# Redesigning a minibinder against a Deinococcus DUF1877 family protein

The surface in question, on a DUF1877 family protein from Deinococcus, takes in several strands, neighboring helices and their loops. It mixes aromatic and aliphatic side chains with polar and acidic ones. Every structure and binding effect described here is computed, not measured.

Target sequence: MSALVFAICEARIGESWYEVASFEHGSGRHLLALLDEGMLSGRGWPPESGAGARAGQQDTQAFGATFITAPELAALAHADDDPVTLRAWQAFARVYEDAGAAVRVVIWFL

Starting binder, 92 residues: DDEEEEEEKREKRERFRRRRDESDEEGYLADIAKAFADPKDGEHALALLPLAIEILKEMIKHAKNKADKEQYEQQLKRQREILAELKALLDQ

The predicted pose of the binder on its target:
Amino acid sequence: MSALVFAICEARIGESWYEVASFEHGSGRHLLALLDEGMLSGRGWPPESGAGARAGQQDTQAFGATFITAPELAALAHADDDPVTLRAWQAFARVYEDAGAAVRVVIWFL
Amino acid sequence: DDEEEEEEKREKRERFRRRRDESDEEGYLADIAKAFADPKDGEHALALLPLAIEILKEMIKHAKNKADKEQYEQQLKRQREILAELKALLDQ
């Protein structure tokens, strides 16, 4: 049994972060291990976020909240033995970064 | 056992969607209103949404399972709704 993964891609437009996609991952255990190995886990909720991450933060059963940048996501996908899911997330993030919008992914587990 | 686990996951997803989508003060519509606080931010969002839509179409085409495909289709529908709302607001 694996925890349900929530992953919200946010882009920074002006001074605010907006949800631009929500992603799913098939294995919470696998993703958590990758985050731990990359020293990316456990950063908590970002101080300002879009509707999706705010909705996640309101759920008292949520655990393991963290957020990672687009470069950190790329490193994570590079380290993944089965990177198809993370490469899809990376490809999405790259579109926004190429257009000049900083991207992050907010991740938590239920 | 597998049916109960899937029901719990469905309930968790639905709880999340309700909070995200149905909050008047904290939902997508509140975020859209913030994007128009500076017209350049609204125009920047308008430039990005068609790119996001094209990426979602490719993700749907290559989805490895039905659950991923359905989630991407739901997200695509949402991005199209956001784009339509932004265009309507800018026409005012």

Each mutant is made from the current lead, initially the starting binder, and compared with it. Replacements are always in the binder, and residues of the partner are labeled "target".

## E26→I/L48→A/Q79→V

These positions lie in helices 2, 3 and 4. The starting binder cannot be placed reliably on the target, so they have no known contacts. Predicted binding is reduced. The mutant has no reliable placement either, leaving no structural explanation.

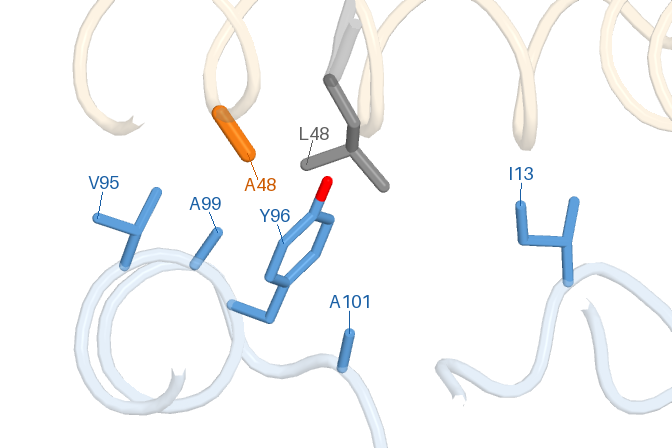
L48→A near target I13, Y96 and A99, with the old side chain gray, the new one orange and target residues blue. Dashes in these pictures mark polar contacts in a single prediction; the text counts only contacts that most of the models share.

## R13→F/Q71→N

Helix 1 trades a charge for an aromatic ring, and an amide in helix 4 is shortened. The pair is computed to be unfavorable. The docking stays uncertain, so neither replacement can be blamed.

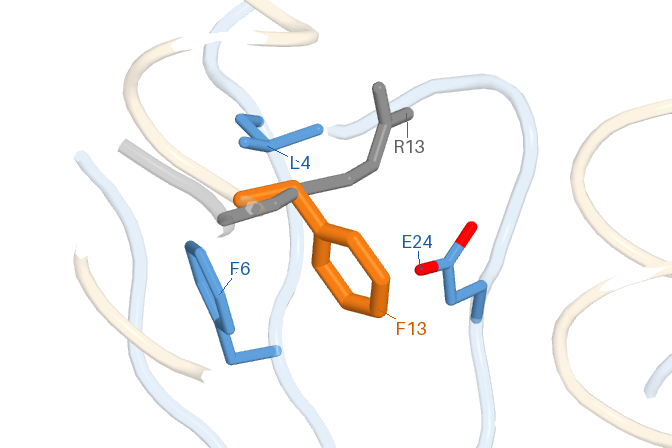
R13→F with target L4, F6 and E24.

## F16→D/A52→L

An aromatic in helix 1 becomes an acid, while helix 3 gains a larger hydrophobe. This is predicted to impair binding, again with no trustworthy contacts to interpret.

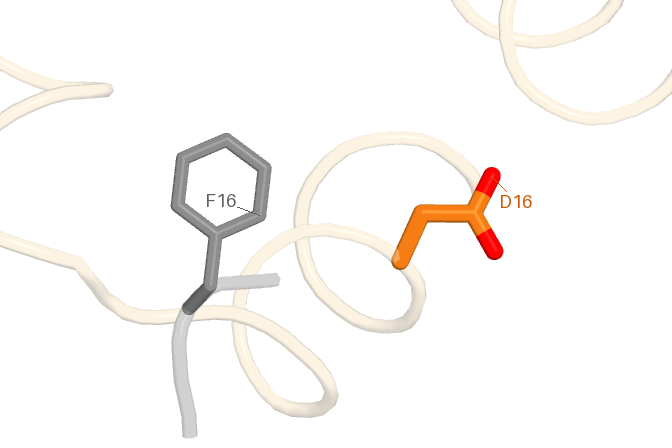
F16→D, with the old binder laid onto the new pose and no target residue close enough to draw.

## D68→A/Q71→N

Both replacements are in helix 4, whose contacts are still undefined. Predicted binding is improved, and this becomes the current lead. A credible pose emerges, with A68 grazing target E24 and N71 grazing target S22 and E24. Removing an acid near target E24 may relieve repulsion, although the two replacements are not separated.

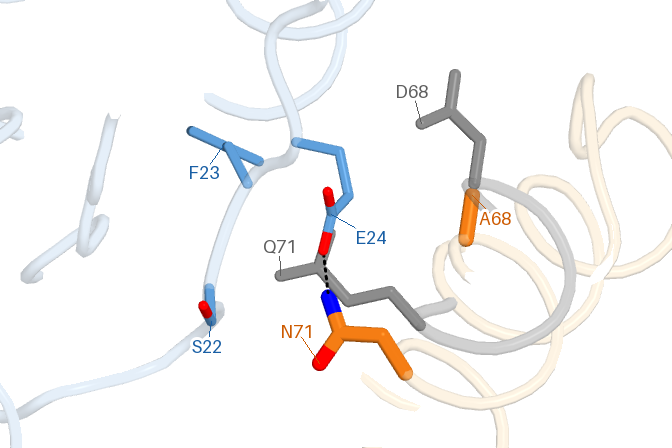
Q71→N and D68→A with target S22, F23 and E24.

## K34→R/A35→R/I55→V

In helix 2, K34 brushes target S16 and Y18, and the A35 backbone hydrogen-bonds to target Y18. I55, in helix 3, rests on target F92 and V95. The mutant is predicted to destabilize the complex. Its placement becomes uncertain, possibly because arginine crowds the close approach at position 35.

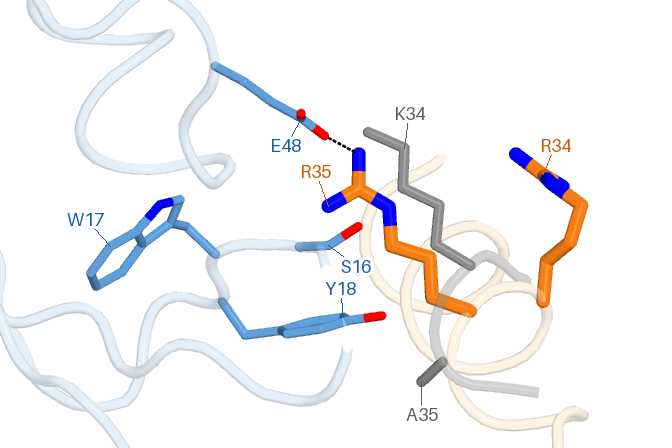
A35→R and K34→R with target S16, W17 and Y18.

## R19→G/D41→V

R19, in helix 1, lies along target Q58 and D59 and forms a salt bridge with the latter. Loop residue D41 touches target I13. The replacements are predicted to be harmful, and no dependable pose remains. Glycine cannot make the salt bridge and tends to weaken helices, either of which could contribute.

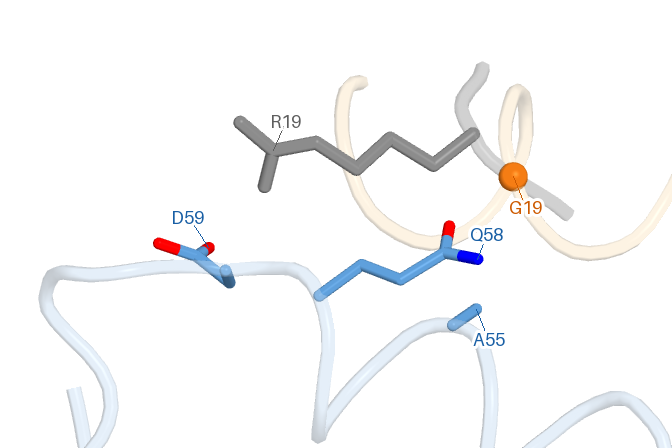
R19→G with target A55, Q58 and D59.

## R13→Y/A35→P/L48→V

R13 touches target L4, and A35 has its backbone bond to target Y18. L48 sits against target I13, Y96 and A101, with a backbone hydrogen bond to target Y96. Predicted binding is reduced, and the docking is unresolved. Proline may distort helix 2, while valine may fill the hydrophobic site less well.

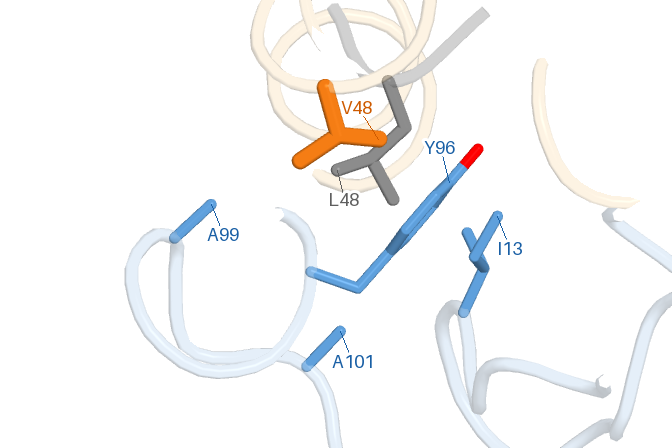
L48→V with target I13, Y96, A99 and A101.

## R20→L/L48→F/Q75→I

R20, in helix 1, forms a salt bridge with target E19 and touches target G52. L48 occupies the site by target Y96, and Q75, in helix 4, hydrogen-bonds to the target S22 backbone. The trio is computed to be strongly unfavorable. The model cannot position it, plausibly because two polar links are replaced with hydrocarbon.

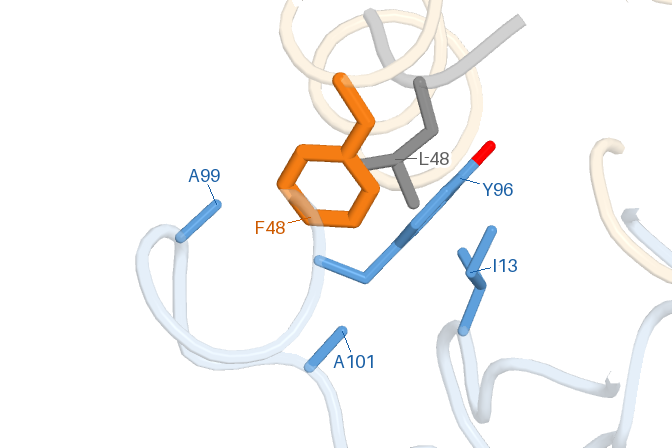
L48→F with target I13, Y96, A99 and A101.

## Y28→S/A52→L/M59→Y

Y28, in helix 2, has no consistent contact. In helix 3, A52 only skims target V20, F92 and Y96, and M59 leans on target F23. This mutant is predicted to stabilize the complex and takes over as the current lead.

The binder shifts. L52 nestles against target F92, V95 and Y96, Y59 meets target A88, and S28 brushes target Y18. Target I13 exchanges binder H44 and L48 for A35, while F36 reaches target Y96. Leucine probably fills space that alanine left empty, though three replacements share the result. Its earlier pairing with F16→D evidently did not rule it out.

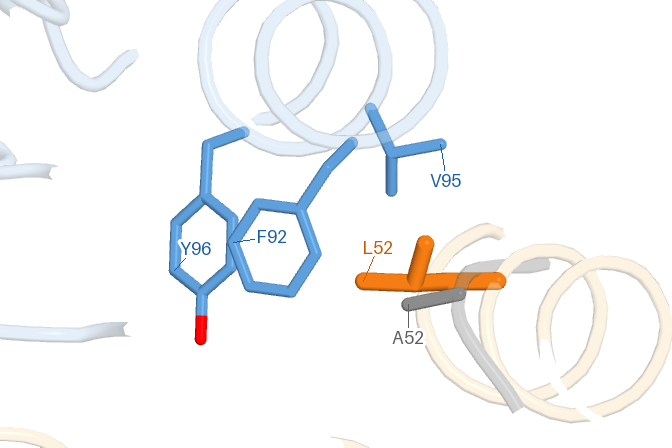
A52→L with target F92, V95 and Y96, the old binder laid onto the new pose.

## I32→L/L52→A

I32, in helix 2, touches target I13 and Y18, and L52 covers target F92, V95 and Y96. The pair is predicted to impair binding. L32 retains only target Y18 and A52 only target F92, which L56 now also reaches. Thinner hydrophobic packing at both sites is the likely cause.

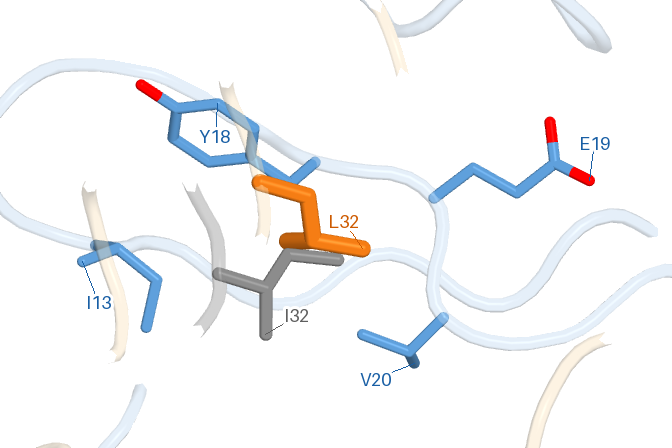
I32→L with target I13, Y18 and V20.

## I32→Y/L48→G/L52→F

I32 and L52 start from those same contacts, while L48 now lies against target D98 and A99. Predicted binding is sharply reduced, and no convincing pose is found. The rings may be too bulky for their sites, and glycine removes a side chain from the middle of the helix 3 contact surface.

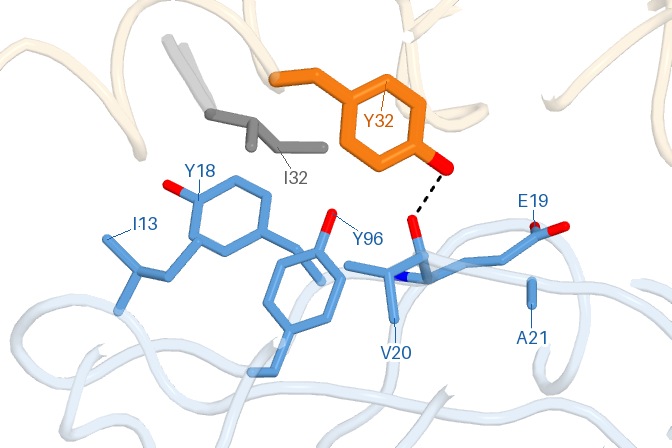
I32→Y with target I13, Y18, V20 and Y96.

## R15→Y/N71→Q

R15, in helix 1, makes a salt bridge to target D59 and a hydrogen bond to target Q61. N71 bonds to the target S22 backbone and touches target E24. These replacements are predicted to be very harmful, and the placement becomes unreliable. Tyrosine gives up the charge pairing, and the longer glutamine may misplace its amide.

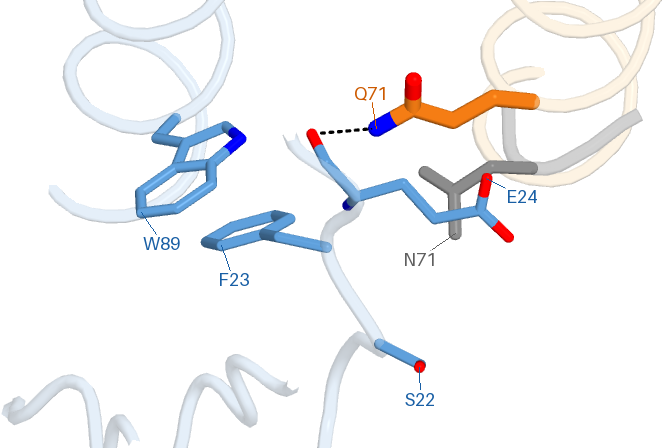
N71→Q with target S22, F23 and E24.

## F16→R/Q75→L

F16 is surrounded by target F6, G52, A55 and W108. Q75 touches target A21 and bonds to the target S22 backbone. The mutant is predicted to destabilize the complex severely, and its pose is undetermined. A charge probably suits that nonpolar pocket poorly, as aspartate may have earlier, and leucine cannot replace the glutamine's hydrogen bond.

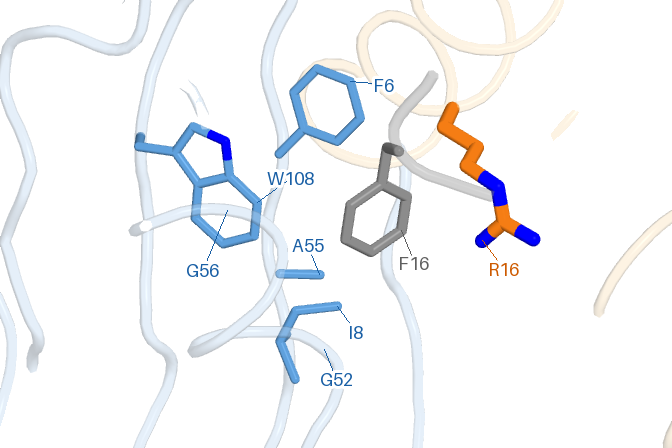
F16→R with target F6, G52, A55 and W108, the mutant laid onto the earlier design's pose.

## P39→E/I55→V

P39, in the loop after helix 2, has no lasting target contact, and I55 just reaches target A91. Predicted binding is greatly improved, making this the current lead. E39 touches target G14, V55 still skims target A91, and Q75 leaves target A21. These small differences do not explain so large a gain. Replacing proline might let the loop settle, but valine could also contribute.

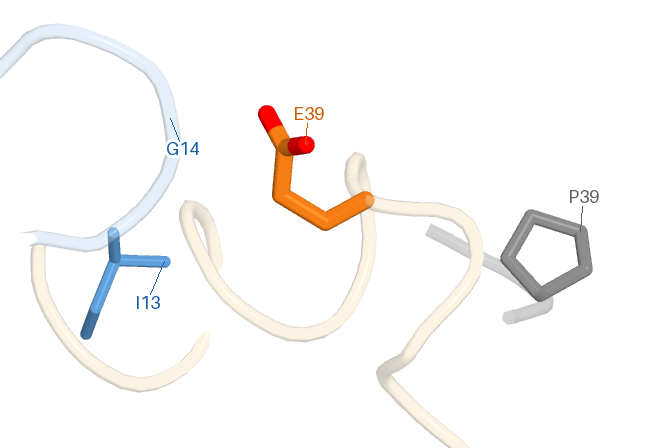
P39→E with target I13 and G14, the old binder laid onto the new pose.

## A35→K/L48→V

A35 fits against target I13 and Y18, and L48 against target D98 and A99. The combination is computed to be highly unfavorable. K35 keeps both neighbors, V48 contacts target V95 and A99, and H44 gains a hydrogen bond to the target D98 backbone. However, I32 loses target V20, suggesting that lysine may nudge helix 2 out of place.

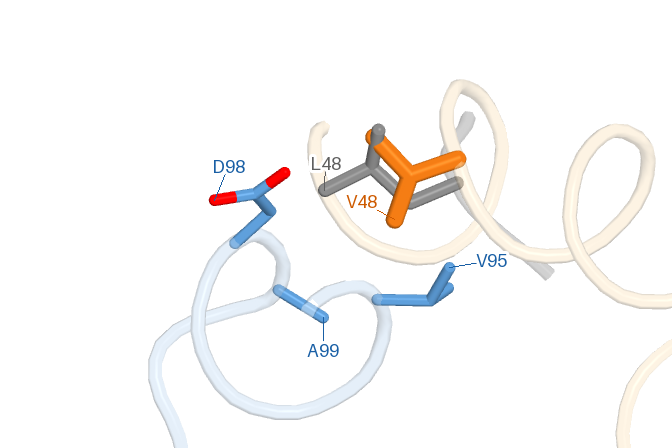
L48→V with target V95, D98 and A99.

## R13→I/A35→L

R13 rests on target L4, and A35 on target I13 and Y18. This pair is predicted to impair binding markedly. Both new side chains keep those partners, but I32 loses target Y18 and V20, and Q75 trades target F23 for A21. Since a hydrophobe at 35 also accompanies poorer I32 packing, size may matter more there than charge.

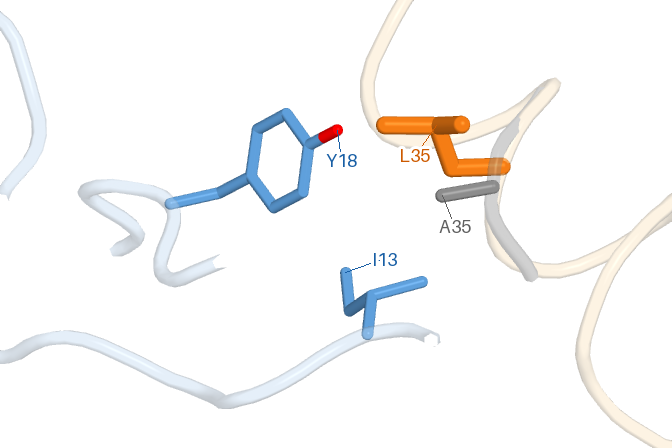
A35→L with target I13 and Y18.

## R13→Y/S28→R

R13 touches target L4, while S28 has no stable partner. Predicted binding is much reduced. Y13 spreads over target L4, V5 and F6 and bonds to the target V5 backbone, and R28 brushes target A51. Meanwhile I32 loses target V20, and N71 and Q75 both lose target F23. The local gains may come at the cost of fit elsewhere.

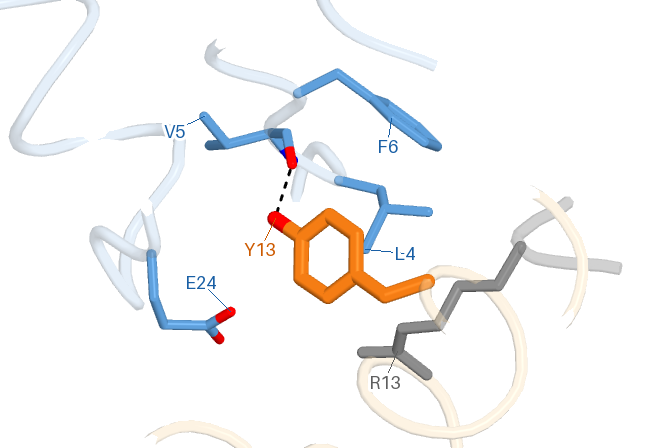
R13→Y with target L4, V5, F6 and E24.

## R13→Y/A35→K

The starting contacts are again R13 with target L4 and A35 with target I13 and Y18. The mutant is predicted to be strongly harmful. Y13 moves to target F6, and K35 keeps its neighbors. Despite some new contacts for I32 and Q75, I32 loses target V20, N71 loses target F23, and Y72 loses target A88. Either replacement could be disturbing how the binder sits.

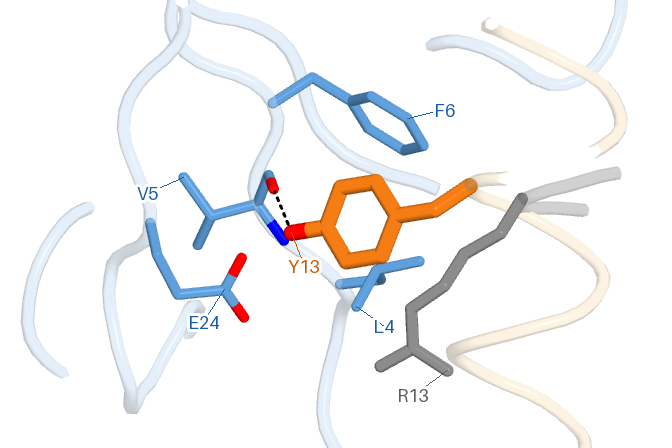
R13→Y with target L4, V5, F6 and E24.

## The best design and what the target wants

The best design carries Y28→S/P39→E/A52→L/I55→V/M59→Y/D68→A/Q71→N. Its predicted binding is greatly improved over the start, and its interface is modelled with confidence.

Final sequence: DDEEEEEEKREKRERFRRRRDESDEEGSLADIAKAFADEKDGEHALALLPLLIEVLKEYIKHAKNKAAKENYEQQLKRQREILAELKALLDQ

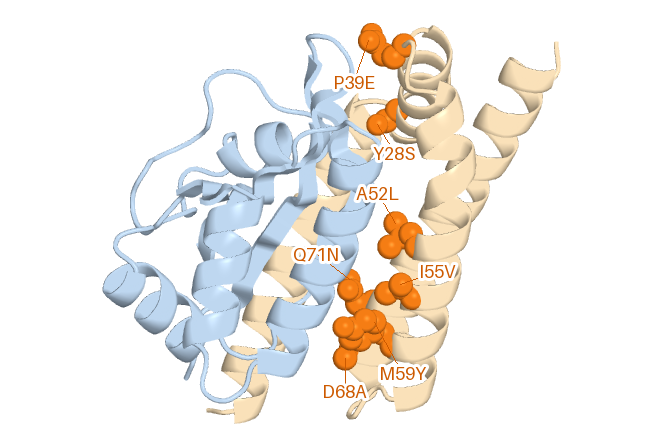
The final complex, with the target pale blue, the binder pale orange and side chains that differ from the start as orange spheres.

Every mutant combines replacements, so preferences at single positions are inferences. On helix 1, the predictions favor an aromatic F16 in the pocket by target F6 and W108. It is flanked by positive charges, R15 and R19 for target D59 and R20 for target E19.

In the middle of the interface, they favor snug hydrophobic packing. L52 covers target F92, V95 and Y96, with F36 and L49 also against target Y96 and L48 beside target A99. I32 and a small A35 suit the area around target Y18. The best design pairs glutamate at loop position 39 with valine at 55.

On helix 4, the predictions favor polar groups that can bond to the target's strand backbone, with N71 reaching target S22, R78 target E19 and V20, and Q79 target V20. They also favor keeping Q75 and leaving position 68 uncharged near target E24.

They weigh against charge at 16, bulk or proline at 35, and hydrophobes in place of R13 or Q75. The same goes for removing the salt-bridging arginines or resizing the leucines at 48 and 52.